The target is a DUF3303 family protein from Chloroflexota.

Target sequence: MKFVLLWSLKAGVDQAKLAEVMRCRGEWKFPEGVRLLAEYWAPQNTPTVIDILEADDATALLVNTVGWIDVMEARIFPVVTWEEGLEKLGRLFA

Starting antibody Fv, numbered sequentially along each chain: VH: EVQLVESGGGLVQPGGSLRLSCAASGFDIFSYHIHWVRQAPGKGLEWVAYIWLRNGNTDYADSVKGRFTISADTSKNTAYLQMNSLRAEDTAVYYCARFGFGDFVFNEEDVSYWGQGTLVTVSS VL: DIQMTQSPSSLSASVGDRVTITCRASQDISKLLAWYQQKPGKAPKLLIYSADKLKSGVPSRFSGSGSGTDFTLTISSLQPEDFATYYCQQTKDEKTTFGQGTKVEIK

Predicted starting complex, target first:
Amino acid sequence: MKFVLLWSLKAGVDQAKLAEVMRCRGEWKFPEGVRLLAEYWAPQNTPTVIDILEADDATALLVNTVGWIDVMEARIFPVVTWEEGLEKLGRLFA
Amino acid sequence: EVQLVESGGGLVQPGGSLRLSCAASGFDIFSYHIHWVRQAPGKGLEWVAYIWLRNGNTDYADSVKGRFTISADTSKNTAYLQMNSLRAEDTAVYYCARFGFGDFVFNEEDVSYWGQGTLVTVSS
Amino acid sequence: DIQMTQSPSSLSASVGDRVTITCRASQDISKLLAWYQQKPGKAPKLLIYSADKLKSGVPSRFSGSGSGTDFTLTISSLQPEDFATYYCQQTKDEKTTFGQGTKVEIK
Repeated sequence: MKFVLLWSLKAGVDQAKLAEVMRCRGEWKFPEGVRLLAEYWAPQNTPTVIDILEADDATALLVNTVGWIDVMEARIFPVVTWEEGLEKLGRLFA
Repeated sequence: EVQLVESGGGLVQPGGSLRLSCAASGFDIFSYHIHWVRQAPGKGLEWVAYIWLRNGNTDYADSVKGRFTISADTSKNTAYLQMNSLRAEDTAVYYCARFGFGDFVFNEEDVSYWGQGTLVTVSS
Repeated sequence: DIQMTQSPSSLSASVGDRVTITCRASQDISKLLAWYQQKPGKAPKLLIYSADKLKSGVPSRFSGSGSGTDFTLTISSLQPEDFATYYCQQTKDEKTTFGQGTKVEIK
């Protein structure tokens, strides 16, 4: 199942802490049951980072987000592809 | 100032257990890989284990896998090495260390820090 | 796992000599290698990181070079305080590994 994660830096994260966040992101290994499909960094803070993930269940997502709770806030919602949406909604609009 | 202070070493019989502590100060252990490295008398350095609390990952050298367990307590800013089923070949000075790795070590201060070590002797 | 092979195991040299120590990785580690000096009864001391970057406070007679699998530590003019054992460490992997060490003795 696919999810969008919108990550924002918490208040009080300065340039030195951001450098630490970037080092930690570079060292990060996603937990079992989580697969990164795409990641983008935005020139703003709400969000600063956009992840498109595939996850087996909610427990995998929880493990993924808890590791960043000290420095990041996350908004998470499920998504579908155009093809998946078209399959599910196509009969409704026929 | 970054410091790592090991404790808990001593004399133990083969098959016994010890728990080593690594008290960290000057940084938050949550954000850094914490390692144990050992050195048998007159021998070289041997990596033993790491923990990274941010993702919960641990790993061990094959020589200790199944016998040693690394853990940490963020409220005490302290890492631990539980050593079970000790053997004579586990006799060494055990160092706690903080290492950076990979392409994302941006600053000299993220590279390497060592404690002064604690001696573990496994002897009848 | 990445294996580090260090040579020579020991050497004897005179004050003022140029000393070279080599380290070879079992696979490409880019420049992700550190060099340490260790004196008896002390923890290892970082000399060089990222293969060729000198740590602040380390004398300029120490230098490192290499990339990929082959790395060299050079002491351009050996001093009496350089009597020690030297180790390389690969820092590419979380399961970091060390060379077996090189003991440098002053003749």

All structures and outcomes described here are computed predictions, judged at the binding interface, rather than measurements.

## Trial 1: heavy 32 and 55

The heavy chain takes Y to W at position 32 and N to G at position 55, and the design scores above the start, becoming the running best. Tryptophan lies against target R23 as tyrosine did, perhaps giving the arginine a broader aromatic face. Glycine gives up most of the asparagine's contact with target W28. Next door, heavy R54 stops packing against target W28 and G67 and gains a salt bridge to E20. Either substitution could explain the gain.

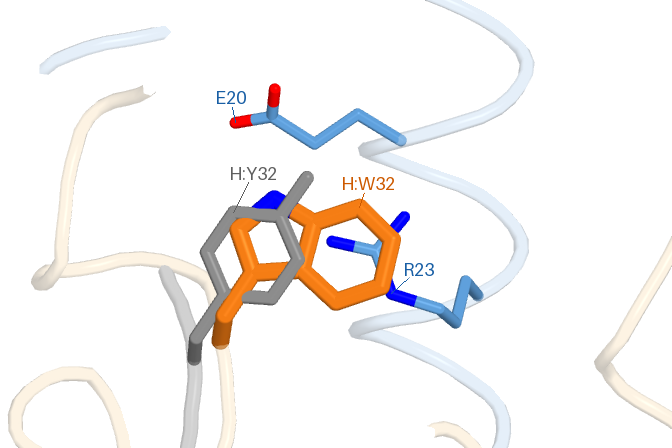
Heavy Y to W at position 32 beside target E20 and R23, with the old side chain gray, the new one orange and target residues blue. The close-ups each come from a single predicted structure, whose polar contacts are dashed; the text goes by what most predictions agree on, which may be fewer bonds.

## Trial 2: heavy 52 and 54

With heavy W to L at position 52 and R to M at position 54, predicted affinity is far lower than for the running best. Leucine keeps target C24 but loses E27 and W28. Methionine finds nonpolar contact with target V21 and V71, yet forfeits the arginine's salt bridges to E20 and D70 and its hydrogen bond to the G67 backbone. New hydrogen bonds from heavy H33 and G55 apparently cannot compensate.

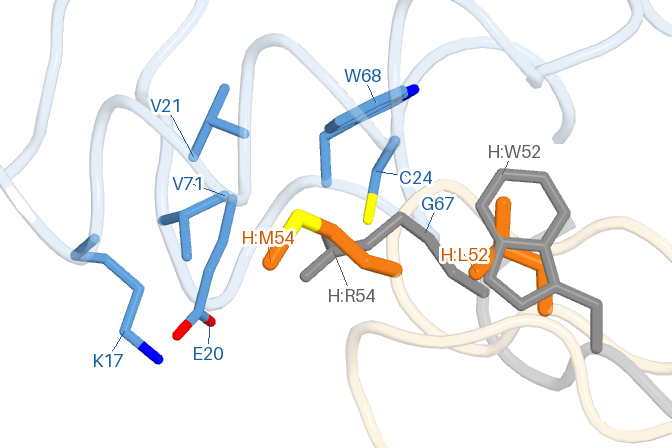
Heavy R to M at position 54 and W to L at position 52, with target E20, V21, C24, W68 and V71.

## Trial 3: heavy 32 and 101

Heavy W to A at position 32 and F to N at position 101 together score far below the running best. Alanine cannot reach target R23, and asparagine only grazes target E27, where the phenylalanine rested. Heavy R98 also ends up near the like-charged target R23. Lost aromatic packing and added repulsion may both contribute.

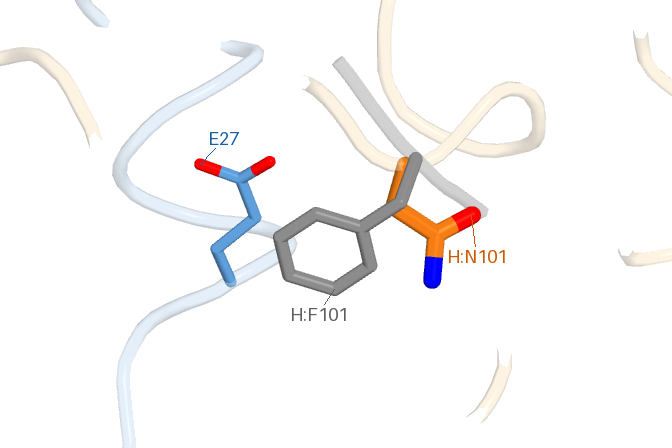
Heavy F to N at position 101, beside target E27.

## Trial 4: heavy 54 and 106, light 94

This trial combines heavy R to K at position 54, heavy F to V at position 106 and light E to K at position 94. Predicted affinity is much lower. Heavy K54 keeps the salt bridge to target D70 but not to E20, and valine loses the ring's contact with target M22 and R23. The light-chain charge reversal trades a salt bridge with target K29 for packing and a backbone hydrogen bond at E27. These losses cannot be weighed separately.

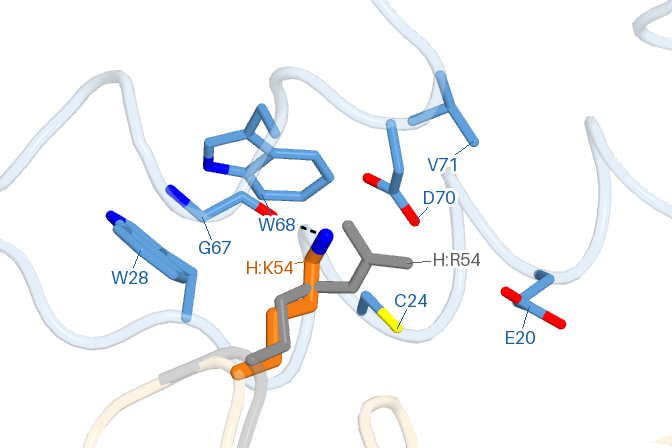
Heavy R to K at position 54, among target E20, C24, G67, W68 and D70.

## Trial 5: heavy 52 and 104

Heavy W to F at position 52 and F to Y at position 104 give higher predicted affinity, and both are carried forward. Tyrosine keeps the contacts with target R23 and G26, reaches E27 and hydrogen-bonds to the G26 backbone. The smaller ring at heavy 52 releases target W28 while retaining C24 and E27. Heavy H33 gains a hydrogen bond to target E27, as heavy F30 eases off D70. The added polar contacts plausibly outweigh the lost packing.

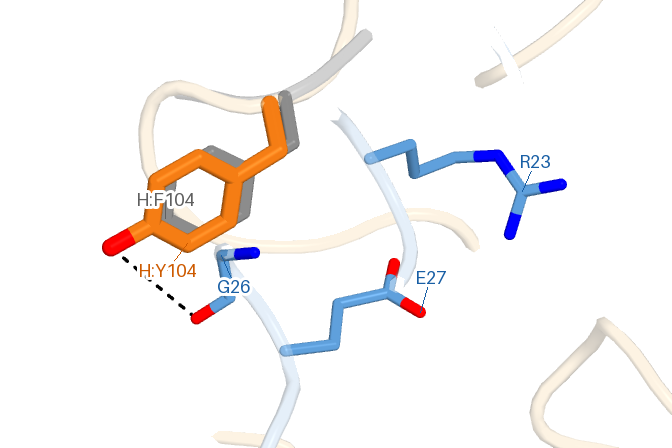
Heavy F to Y at position 104, with target R23, G26 and E27.

## Trial 6: heavy 106, light 95

Heavy F to W at position 106, paired with light K to R at position 95, scores about level with the running best, which stays in place. Tryptophan extends the contact from target M22 and R23 to A19, while neither residue at light 95 steadily touches the target. The wider footprint brings no evident benefit.

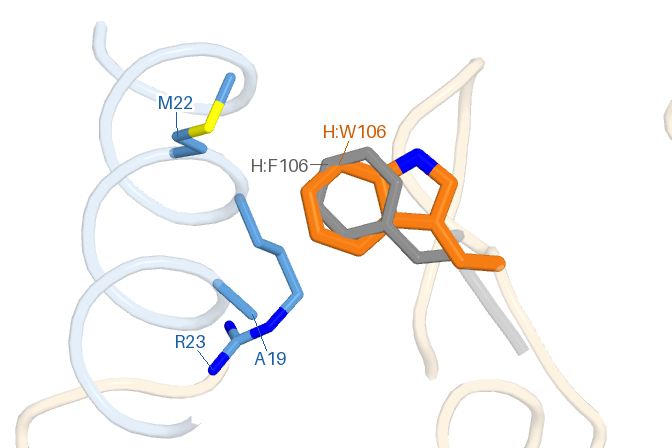
Heavy F to W at position 106, with target A19, M22 and R23.

## Trial 7: heavy 106, light 55 and 94

Heavy F to W at position 106 returns, now with light K to L at position 55 and light E to D at position 94. Predicted affinity is essentially unchanged, and nothing is carried forward. Tryptophan again reaches target A19, light 55 has no stable contact either way, and the shorter aspartate preserves the salt bridge to target K29.

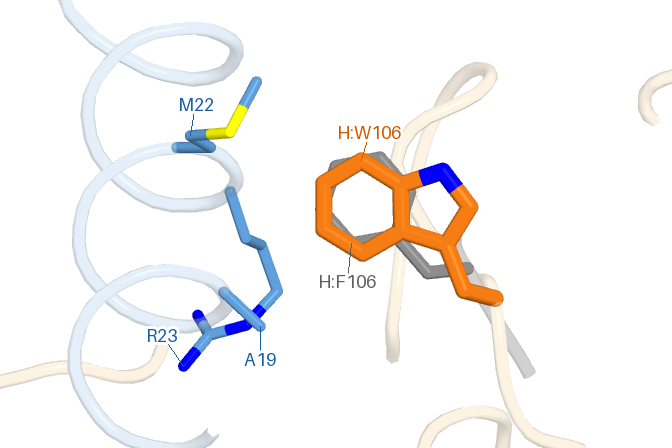
Target A19, M22 and R23 around heavy F to W at position 106.

## Trial 8: heavy 50, 54 and 55

The heavy chain receives Y to K at position 50, R to L at position 54 and G to R at position 55, and scores far below the running best. The complex cannot be modelled reliably, so its new contacts are unknown. Leucine cannot form the arginine's salt bridges to target E20 and D70, a likely cost, though the other substitutions may also matter.

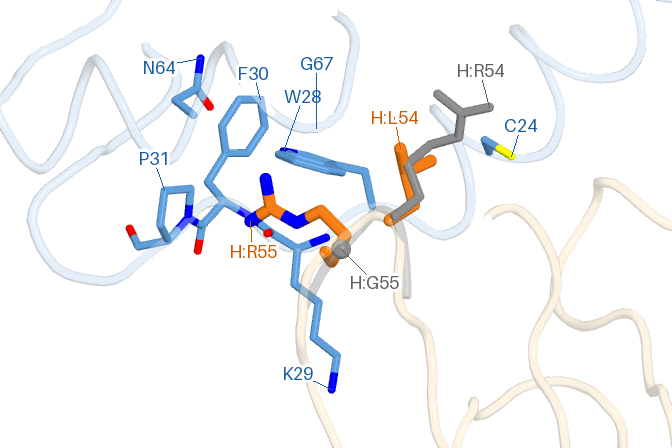
Heavy R to L at position 54 and G to R at position 55, laid onto the earlier design's pose near target C24, W28, K29 and G67.

## Trial 9: heavy 32, light 94

After heavy W to Y at position 32 and light E to Y at position 94, predicted affinity is far lower. The restored heavy Y32 still meets target R23, with a smaller ring. Light Y94 lies against target E27 and K29 and hydrogen-bonds to the E27 backbone, but the K29 salt bridge is gone. As in trial 4, new contacts may be a poor replacement for charge pairing, although neither trial isolates this.

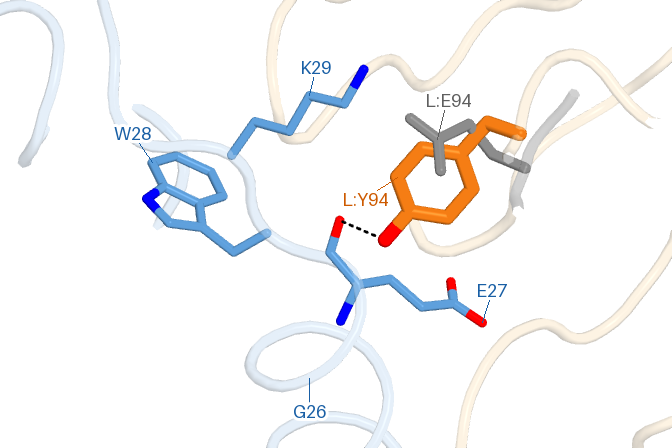
Light E to Y at position 94, with target G26, E27, W28 and K29.

## Trial 10: heavy 100, light 55 and 94

Heavy G to P at position 100 joins light K to L at position 55 and light E to D at position 94. The design scores above the running best and replaces it. Proline brushes target R23 and E27 where glycine had no stable contact, aspartate keeps the K29 salt bridge, and leucine remains unengaged. The heavy F101 backbone gains a hydrogen bond to target E27, while heavy F52 loses its packing there. The light substitutions also appeared in the neutral trial 7, so proline may help by stiffening the CDR-H3 loop, but it is not tested alone.

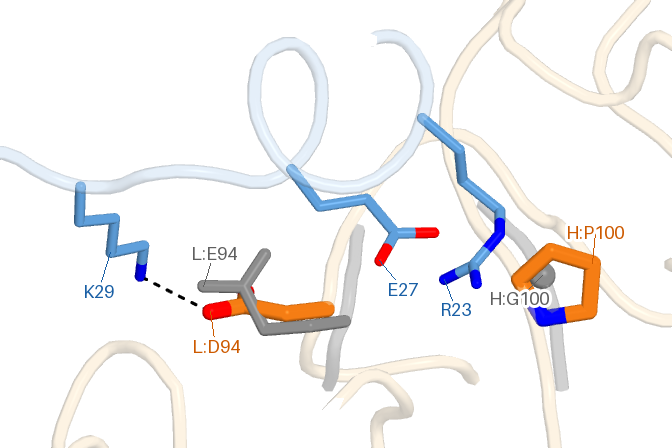
Light E to D at position 94 and heavy G to P at position 100, with target R23, E27 and K29.

## Trial 11: heavy 31 and 104

Heavy S to N at position 31 with Y to L at position 104 scores far below the new running best. The substituted residues' own contacts do not explain this: both keep their partners, with asparagine adding target C24 and leucine E27. The cost may be indirect. Although heavy F52 regains target E27, heavy H33 loses its hydrogen bond there, and heavy R54 loses its salt bridge to target E20 and its packing against G67.

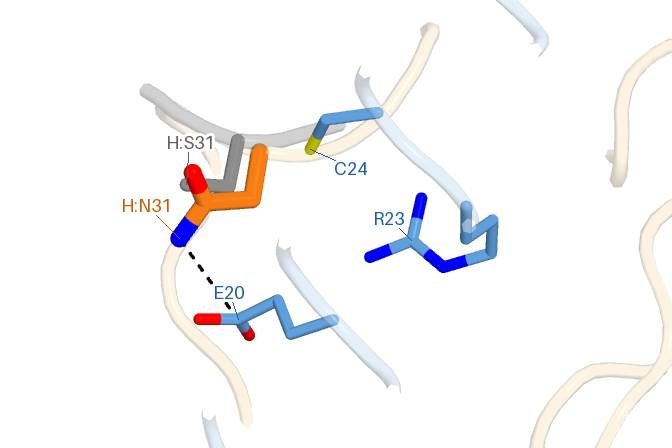
Heavy S to N at position 31, with target E20, R23 and C24.

## Trial 12: heavy 50 and 104

Heavy Y to H at position 50 and Y to R at position 104 lower the predicted affinity. Histidine loses a faint contact with target K29, and heavy F52 leaves C24. Arginine still lies against target R23 and G26, where a positive charge may suit less well than a neutral ring. The decline comes despite a new salt bridge from light D93 to target K29 and contact between heavy R54 and target W28.

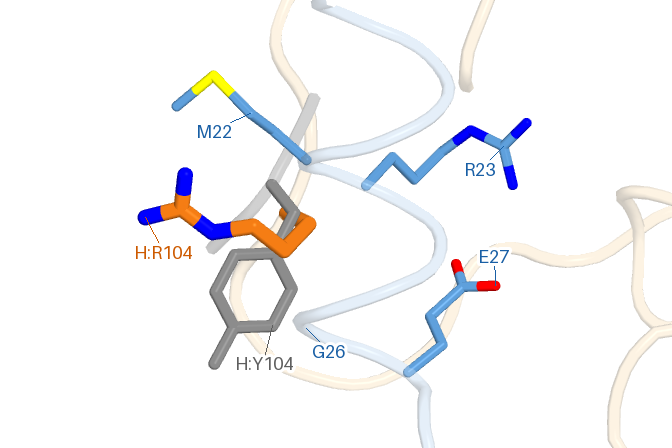
Heavy Y to R at position 104, with target M22, R23, G26 and E27.

## Trial 13: heavy 31 and 101

Carrying heavy S to T at position 31 and F to E at position 101, the design scores below the running best. Threonine exchanges the serine's hydrogen bond to target E20 for one to R23. Glutamate keeps the phenylalanine's contacts with target E27 but sets one acid against another, which is probably unfavorable.

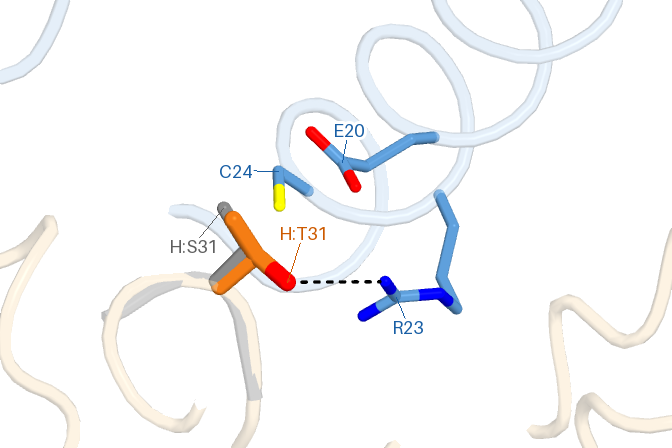
Heavy S to T at position 31, with target E20, R23 and C24.

## Trial 14: heavy 50, light 94

Heavy Y to L at position 50 comes with light D to E at position 94, and predicted affinity is lower. Glutamate keeps the salt bridge to target K29, and both it and heavy F101 now pack against that lysine. Leucine loses the tyrosine's glancing contact there. As in trial 12, heavy F52 leaves target C24, hinting that heavy Y50 helps position that ring.

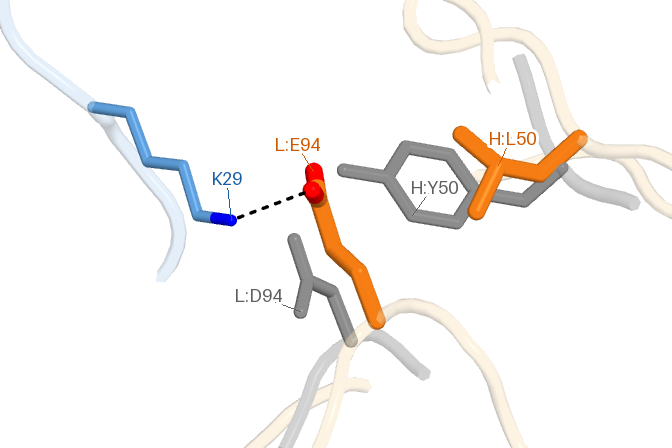
Light D to E at position 94 and heavy Y to L at position 50, beside target K29.

## Trial 15: heavy 30 and 31

Heavy F to Y at position 30 and S to A at position 31 leave predicted affinity about the same, and the running best stands. Where phenylalanine only skimmed target G67 and D70, tyrosine hydrogen-bonds to the G67 backbone. Alanine loses the hydrogen bond to target E20 but keeps the other contacts. The effects may cancel, or both may be small.

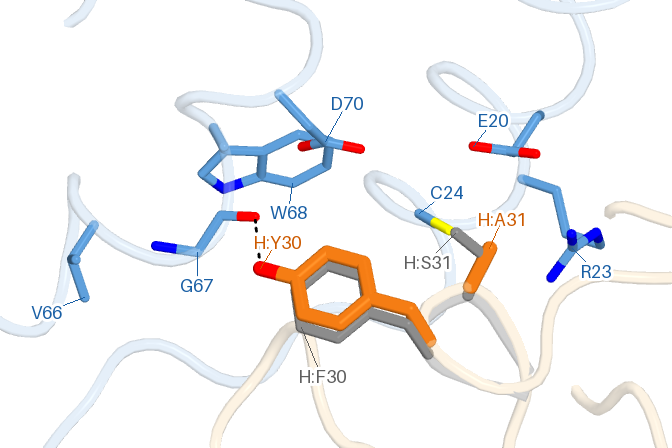
Heavy S to A at position 31 and F to Y at position 30, with target E20, R23, G67 and D70.

## What the predictions favor

The best design is that of trial 10, which scores far above the start. It has acquired heavy W32, F52, G55, P100 and Y104, and light L55 and D94.

Final sequence: VH: EVQLVESGGGLVQPGGSLRLSCAASGFDIFSWHIHWVRQAPGKGLEWVAYIFLRGGNTDYADSVKGRFTISADTSKNTAYLQMNSLRAEDTAVYYCARFPFGDYVFNEEDVSYWGQGTLVTVSS VL: DIQMTQSPSSLSASVGDRVTITCRASQDISKLLAWYQQKPGKAPKLLIYSADKLLSGVPSRFSGSGSGTDFTLTISSLQPEDFATYYCQQTKDDKTTFGQGTKVEIK

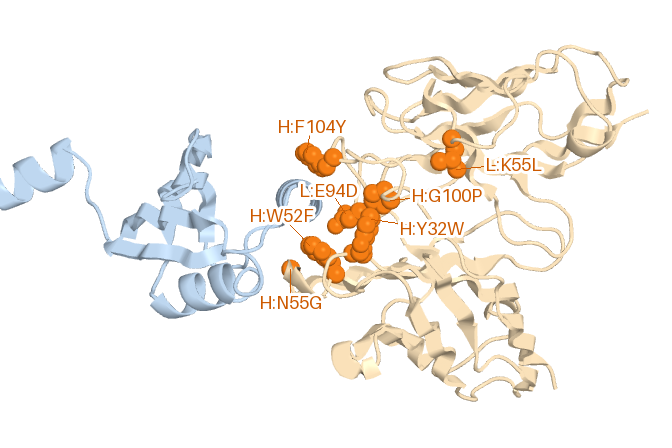
The whole final complex, with the target pale blue, the binder pale orange and side chains that differ from the start as orange spheres.

Because substitutions come in groups, preferences at single positions remain inferences. The predictions favor matched charges: arginine at heavy 54, bridging target E20 and D70, and an acid at light 94, facing target K29. They also favor aromatic rings along the target's M22 to E27 helix, with heavy W32, Y104 and F106 around R23, heavy F52 against C24 and heavy F101 against E27, to which heavy H33 hydrogen-bonds. Tryptophan appears tolerated at heavy 106. A small residue at heavy 31, tyrosine at heavy 50 and possibly proline at heavy 100 seem to support this arrangement.

The predictions disfavor giving up the salt bridges, replacing the rings with small or aliphatic side chains, and placing like charges beside target R23, E27 or K29. Extra contacts alone do not reliably raise predicted affinity, especially when existing polar bonds are lost along the way.